# Reading a minibinder interface, one mutation at a time

A proline on a short strand is the landmark of this binding site, with aromatic helix residues to one side and a largely polar loop to the other. It belongs to our target, an IPExxxVDY family protein from Flavobacterium, paired here with a 90-residue minibinder. Structures and outcomes alike came from computing and comparing models, with nothing measured.

Target sequence: MCTLQILNRTNNGLLFFCQHSALYNLSFNNLTFNFDTTEFDRFRVYLNSIDSDYWEKEYENSIYEKKIPIPTLQNNFIILLNRYELEELKILVDFSHRARLLAPEEINYKMIYN

Starting binder: NDEWPISIQMSREEALEALRRLHARARRVEADPGLTAAELAALTSRLFQVGAWYKAFFQAQGSTPEAERLLDETKEIVERLERRLLRMLS

Co-folded model of the target and the binder:
């Protein structure tokens, strides 16, 4: 039986973990990611390495409003974020000093009504 | 660590060769005056997306003067294509 563990939540995101499948589920705006542990660790490390000032300048003349690319495993698919979305996403994936299981009532209440 | 998403079985040498092909494609698209607005939009969007992917790759994995030159030239071509597209749609 899979116990869902909400690891973090932000205004536009939810991160939870299923112990049975050992998968992280990250929901952020219109995106949903499903990561194993290795993939999640790599994603978190990459996000924290991003220099927003660099990318905003690099693409200052692009027609795209959101300037910060997050590459995917497909070289013809990138995710574009603005600075505020990137900072929120960094906060969402940073749970290293909050390693506790949420009680089931915390999970059910938030998931059902949100 | 530096592996997301760039550890997906591509060496820097392979990435540089792919970047050379991307740059050549960008030049061919720019040289084609007969593209419709729809064709130009699709090709320009793809050139941007693939170019941004390789830019991120080389930023994460370490770049070279050749890679940076090709990335910069490709970006400039894309920006010119974007301006061309906007004129066609105005």
């Amino acid at each position: 039986m899979c116990t869902l563990q909400i690891l973090n939540r932000t205004n536009n995101g939810l991160l939870f973990f299923c112990q049975h499948s050992a998968l992280y589920n990250l929901s952020f705006n219109n995106l949903t990611f499903n990561f194993d542990t290795t993939e999640f660790d790599r994603f978190r490390v990459y996000l924290n390495s991003i220099d927003s000032d660099y990318w905003e300048k690099e693409y200052e003349n692009s027609i795209y409003e959101k300037k910060i690319p997050i590459p995917t495993l497909q070289n013809n698919f990138i995710i574009l974020l603005n600075r505020y979305e990137l900072e929120e996403l960094k906060i969402l994936v940073d749970f290293s000093h909050r390693a506790r299981l949420l009680a089931p009532e915390e999970i059910n209440y938030k998931m059902i009504y949100n | 660590n530096d592996e997301w998403p760039i550890s997906i079985q591509m060496s820097r040498e392979e990435a540089l060769e792919a970047l050379r092909r991307l740059h050549a494609r960008a030049r061919r698209v720019e040289a084609d005056p007969g593209l419709t607005a729809a064709e130009l939009a699709a090709l320009t969007s793809r050139l941007f997306q693939v170019g941004a992917w390789y830019k991120a790759f080389f930023q994460a994995q370490g770049s070279t003067p050749e890679a940076e030159r090709l990335l910069d030239e490709t970006k400039e071509i894309v920006e010119r294509l974007e301006r061309r597209l906007l004129r066609m749609l105005s």

At the start, the binder's second helix lay across the target's W55, Y59, Y64, I78 and that proline, P71. Its N-terminal loop reached target F35, F43 and Y46, while its third helix ran past target E58 and I63. Each step was compared with the parent sequence, meaning the best design up to that point.

## Step 1: A56M

Carrying A56M, the design was predicted to be a stronger binder than the parent sequence. The alanine, on helix 2, had touched target W55 and P71. Methionine kept both and extended to P69 and I70 on the target's strand, so its long, flexible, nonpolar side chain probably filled space that alanine had left open. Elsewhere, binder P5 gained contact with target Y46, and binder K55 lost its salt bridge to target E58. A56M was carried forward.

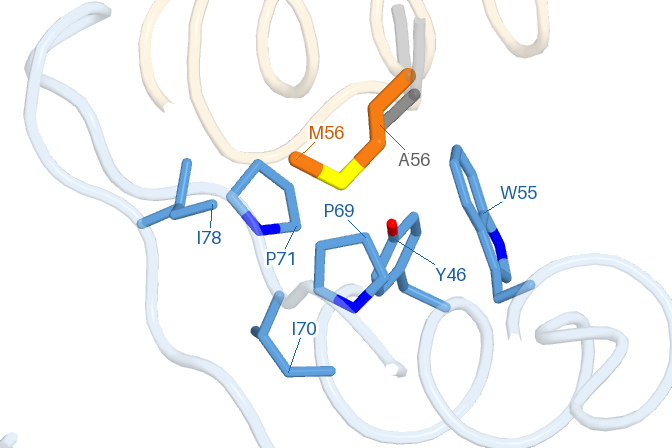
A56M with target W55, P69, I70 and P71, showing the old side chain in gray, the new one in orange and target residues in blue. In every panel, a dashed line is a polar contact in that particular model; the text goes by what most predictions agree on, which may be fewer bonds.

## Step 2: F48L

In terms of predicted binding, F48L made the design far inferior to the parent sequence. F48, on helix 2, had rested against target Y59 and Y64. The leucine variant could not be placed reliably, so its contacts were unknown. Leucine is hydrophobic too, which suggests that the two tyrosines favored the size or flat face of an aromatic ring. F48 stayed.

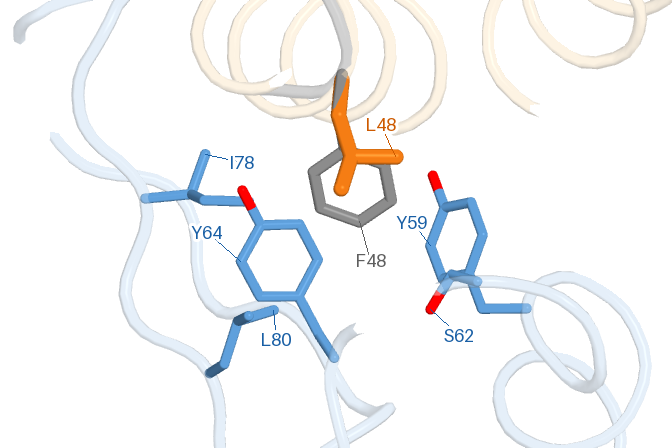
F48L, with the variant laid onto the earlier design's pose, near target Y59, Y64 and L80.

## Step 3: I6P

Relative to the parent sequence, I6P was predicted to bind about the same. In the binder's N-terminal loop, isoleucine had leaned on target P71, T72 and L73, whereas proline only grazed target R42 and L73. The isoleucine's packing was apparently dispensable, perhaps because a loop can settle in several ways. The mutation was not kept.

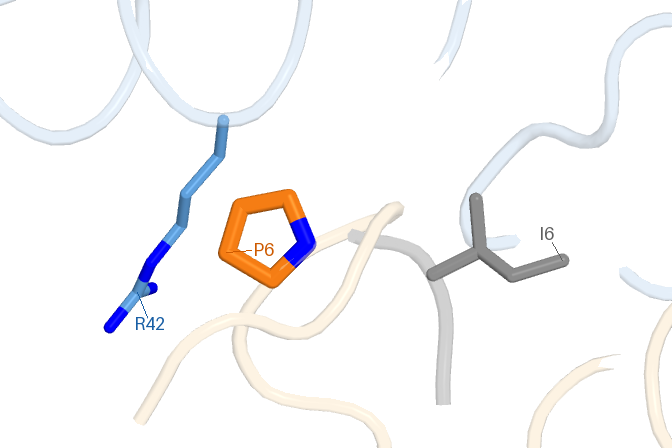
I6P beside target R42, with the old binder laid onto the new pose.

## Step 4: W53A

For W53A, binding was expected to fall sharply. This helix 2 tryptophan had formed a hydrogen bond to the backbone of target T72 and lain against target Q74, N75 and I78. With alanine, no dependable arrangement of the complex emerged. A methyl group offers neither a broad ring nor a hydrogen bond donor, and either loss could have mattered. W53 was retained.

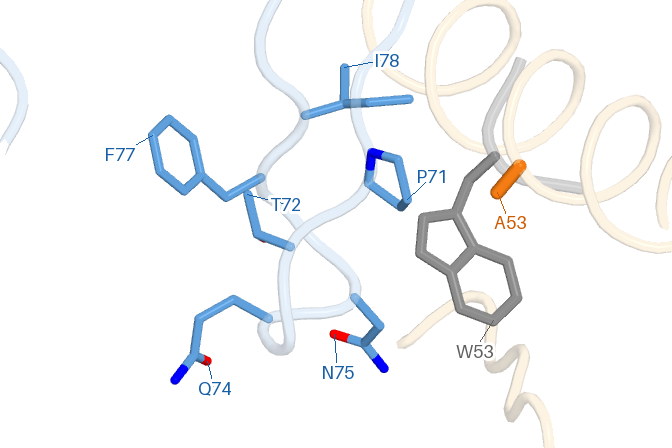
W53A among target P71, T72, Q74, N75 and I78.

## Step 5: E3A

Computed affinity following E3A turned out higher. The glutamate, in the N-terminal loop, had made no lasting contact with the target, and alanine only brushed target Y46. So faint a contact does not explain the gain, though removing a charge near an aromatic patch may have helped. E3A joined A56M in the parent sequence.

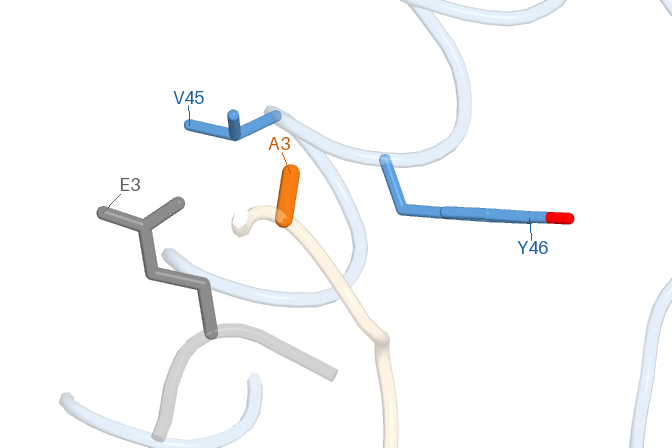
E3A near target V45 and Y46.

## Step 6: F48R

Compared with the parent sequence, F48R was predicted to reduce affinity greatly. Here the phenylalanine had nestled against target Y59, Y64 and L80, while the arginine variant had no trustworthy placement. Arginine can stack on tyrosine, but a flexible, charged side chain was probably a poor substitute for a rigid ring in this hydrophobic spot. The mutation was dropped.

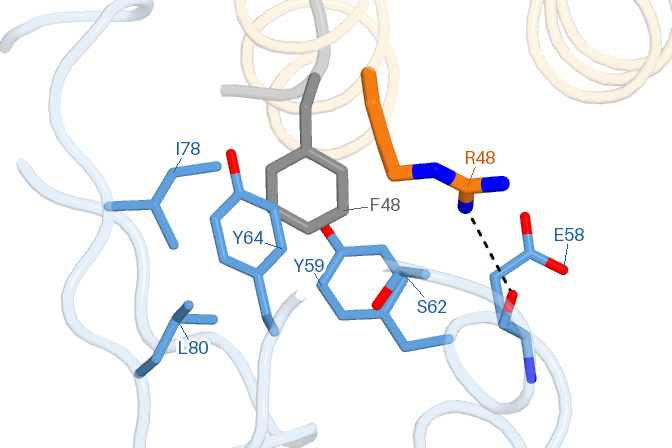
F48R with target E58, Y59, Y64 and L80.

## Step 7: A52L

With A52L, the design was modelled as a weaker binder than the parent sequence. Alanine on helix 2 had touched only target Y59, and leucine added target W55 and P69. Other contacts shifted as well: the salt bridge to target E58 passed from binder K75 to K55, binder W4 left target P71, and binder E82 lost its hydrogen bond to target I63. The extra bulk may have nudged the binder out of its seat. A52 stayed.

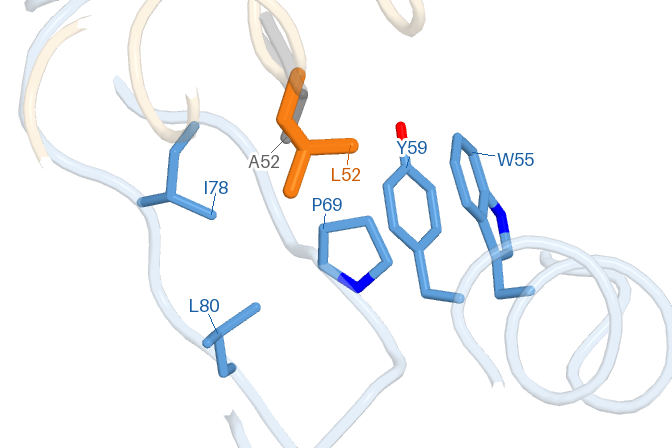
A52L facing target W55, Y59 and P69.

## Step 8: F48S

For binding the target, F48S was predicted to leave the design far inferior to the parent sequence. The ring that had met target Y59, Y64 and L80 gave way to a small polar side chain, and the binder's position became uncertain. Serine presumably could not cover that surface, consistent with the leucine and arginine results. The parent sequence stood.

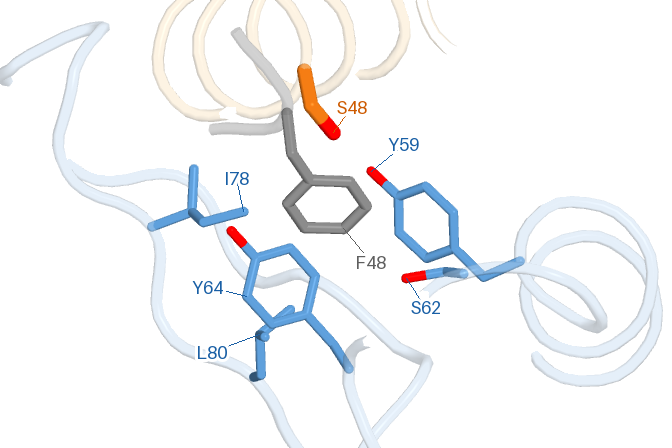
F48S alongside target Y59, S62, Y64 and L80.

## Step 9: K75R

Against the parent sequence, K75R bound about equally well in the prediction. On helix 3, lysine had made a salt bridge with target E58 and a hydrogen bond to its backbone. Arginine kept the salt bridge, lost the backbone bond and touched target Y59. One long, positive side chain seemed to serve as well as the other, and K75 remained.

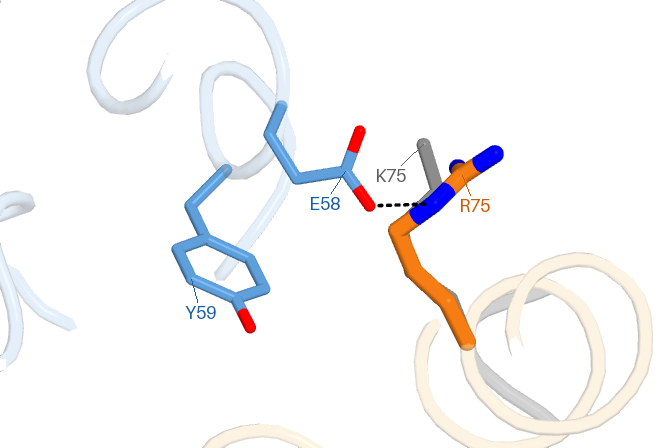
K75R next to target E58 and Y59.

## Step 10: M56R

With M56R, the model expected binding to drop steeply. Methionine had been tucked against target W55, P69, I70 and P71, and the arginine variant gave no reliable complex to inspect. Length alone was evidently not enough. The likely problem was putting a charge into a nonpolar recess with no partner to offset it. M56 was kept.

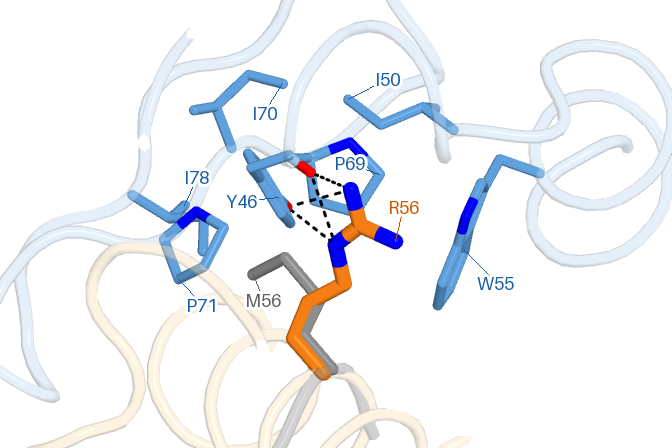
M56R amid target W55, P69, I70 and P71.

## Step 11: W53N

Predicted affinity after W53N came out far lower. Tryptophan had spanned target P71, N75 and I78 while bonding to the backbone of T72. Asparagine reached only target N75, touching it and forming a hydrogen bond to its backbone.

Binder S7 picked up contacts along target L73 to N75, but binder P5 came off target P71, A52 came off target Y59, and binder Y54 lost its bond to target N75. Together with W53A, this suggested that the large ring helped seat the wider interface. W53 stayed.

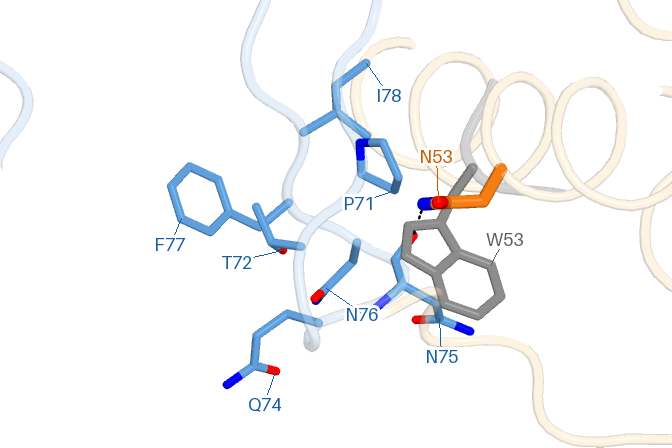
W53N with target P71, T72, N75 and I78.

## Step 12: Q49T

Q49T, compared with the parent sequence, was predicted to enhance affinity for the target. Glutamine on helix 2 had only skimmed target N75, N76 and I78, whereas threonine sat against N76, F77 and I78. Its compact, branched side chain carries both a methyl and a hydroxyl, which plausibly suited the place where the target's polar loop meets a hydrophobic strand. Q49T was carried forward with E3A and A56M.

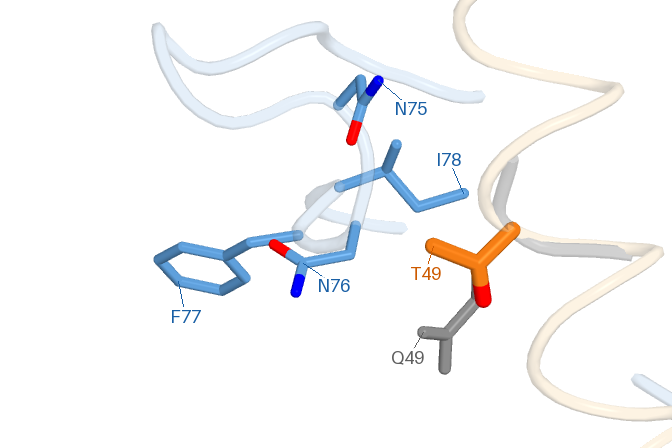
Q49T beside target N75, N76, F77 and I78.

## Step 13: F48L

Carrying F48L, now alongside E3A and Q49T, the design was predicted to be a much weaker binder than the parent sequence. This time the variant could be placed, and leucine touched target Y59 and Y64 just as phenylalanine had. The contact partners therefore do not explain the loss. A smaller, nonaromatic side chain may simply have fitted the same tyrosines less well. F48 was retained.

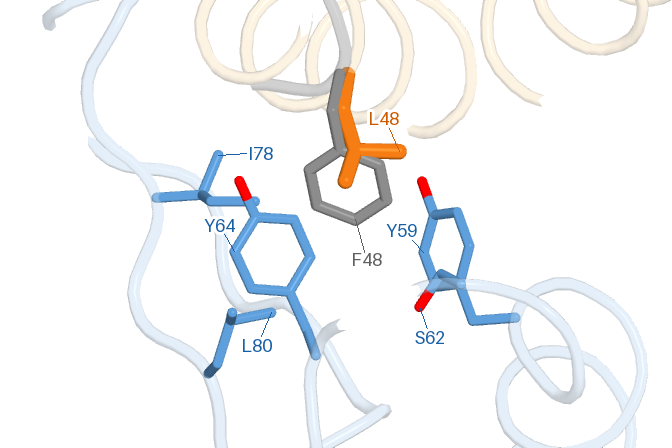
F48L with target Y59, Y64, I78 and L80.

## Step 14: W4F

In modelled binding, W4F put the design on par with the parent sequence. The loop tryptophan had contacted target F35, F43, Y46 and P71, of which phenylalanine kept only P71. Meanwhile binder P5 traded target T72 and L73 for F43, and binder I6 took up L73. That reshuffling may have compensated for the smaller ring. The mutation was not adopted.

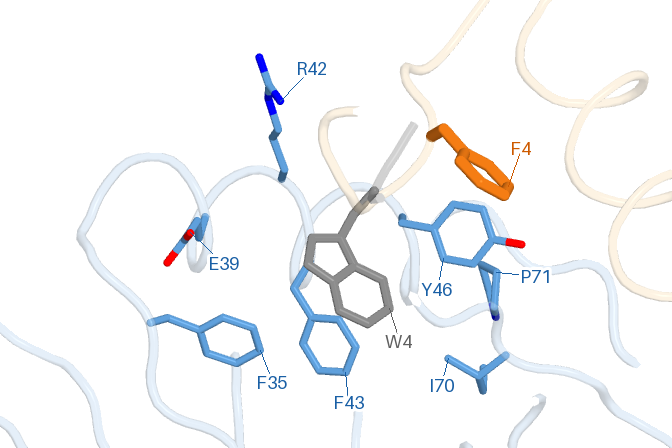
W4F near target F35, F43, Y46 and P71.

## Step 15: K75A

For K75A, binding was expected to hold. Alanine gave up all of the lysine's contacts with target E58 and made no steady new ones. Binder K55 formed a salt bridge with E58 instead, losing its hydrogen bond to target Y54. Either the K75 bridge had contributed little or the second lysine covered for it. The parent sequence kept K75.

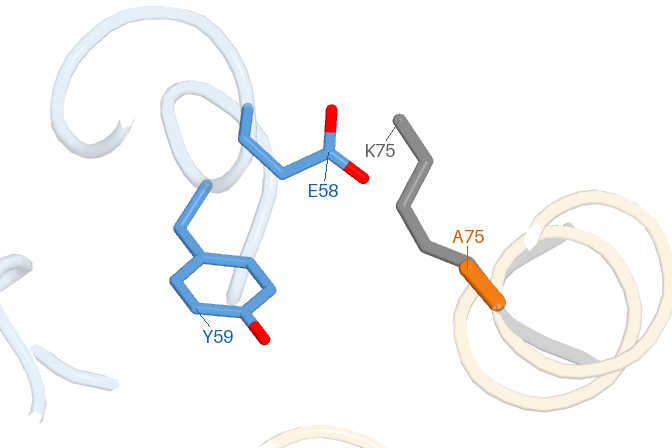
K75A opposite target E58 and Y59.

## Step 16: E82Q

Computed affinity following E82Q was essentially unchanged. On helix 3, glutamate and glutamine both lay against target I63 and formed a hydrogen bond to its backbone. In the variant, binder L86 also touched I63. The two side chains are similar in shape, so the negative charge appeared unnecessary here. E82 stayed.

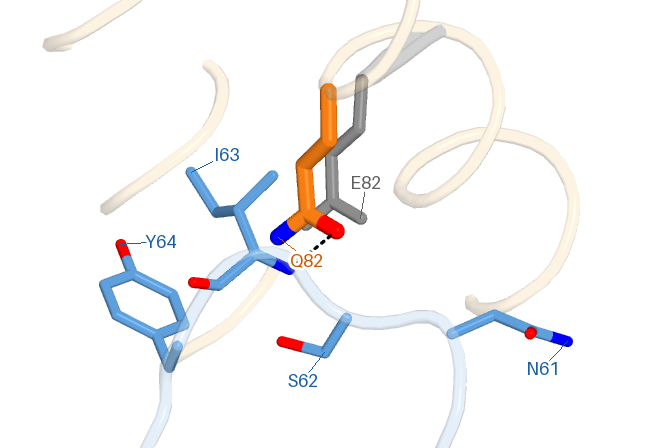
E82Q by target N61, S62, I63 and Y64.

## Step 17: V50I

Compared with the parent sequence, V50I was predicted to preserve affinity. Both side chains met target N75 and N76 from helix 2, so the added carbon found no new partner. In the binder's loop, W4 lost target F43, P5 gained target Y46, and I6 took over target T72 and L73 from P5, with no apparent net effect. V50 remained.

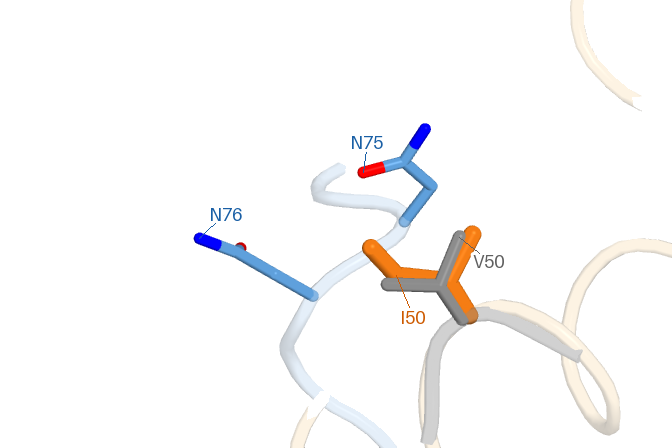
V50I against target N75 and N76.

## Step 18: E79N

With E79N, the design was predicted to bind much like the parent sequence. Glutamate on helix 3 had only glancing contact with target E58 and N61, and asparagine was just as loosely associated with target N61 and S62. The binder's loop shifted as it had with V50I. Position 79 was probably too peripheral for this swap to matter, and the mutation was not kept.

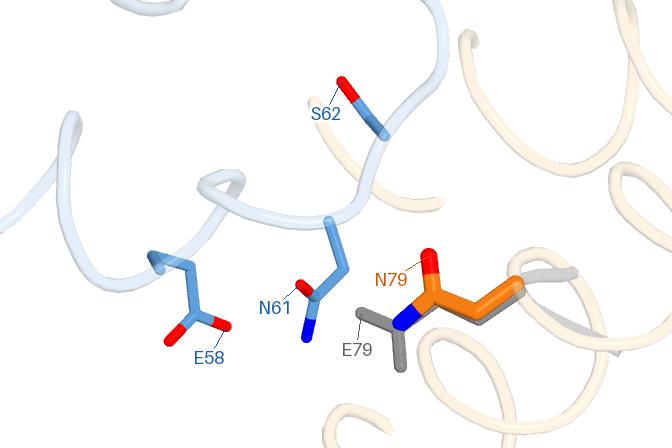
E79N near target E58, N61 and S62.

## The resulting design

The best design combined E3A, Q49T and A56M. It was predicted to bind far better than the start, and its interface was modelled with confidence.

Final binder: NDAWPISIQMSREEALEALRRLHARARRVEADPGLTAAELAALTSRLFTVGAWYKMFFQAQGSTPEAERLLDETKEIVERLERRLLRMLS

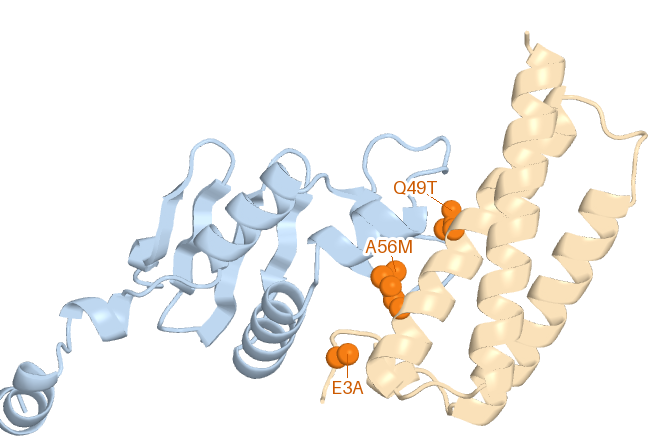
The whole final complex, with the target in pale blue, the binder in pale orange and side chains that differ from the start as orange spheres.

## What this target wants from a binder

The predictions favor an interface carried by helix 2, with two aromatic anchors. One is phenylalanine at binder position 48, against target Y59 and Y64. The other is tryptophan at 53, spanning target P71, N75 and I78 and bonding to the backbone of T72. Around them, the models prefer a long nonpolar methionine at 56 for the recess by target W55 and P69 to P71, a compact threonine at 49 against target N76 to I78, and a small alanine at 52 facing target Y59.

The edges look more forgiving. Alanine was favored over glutamate at binder position 3, for reasons the contacts leave unclear, while the mutations tried at 4, 6, 50, 75, 79 and 82 made little predicted difference. The changes to avoid, by these predictions, are swapping either aromatic anchor for a nonaromatic side chain, putting a charged arginine at 56, and adding bulk at 52, even when that bulk touches more of the target.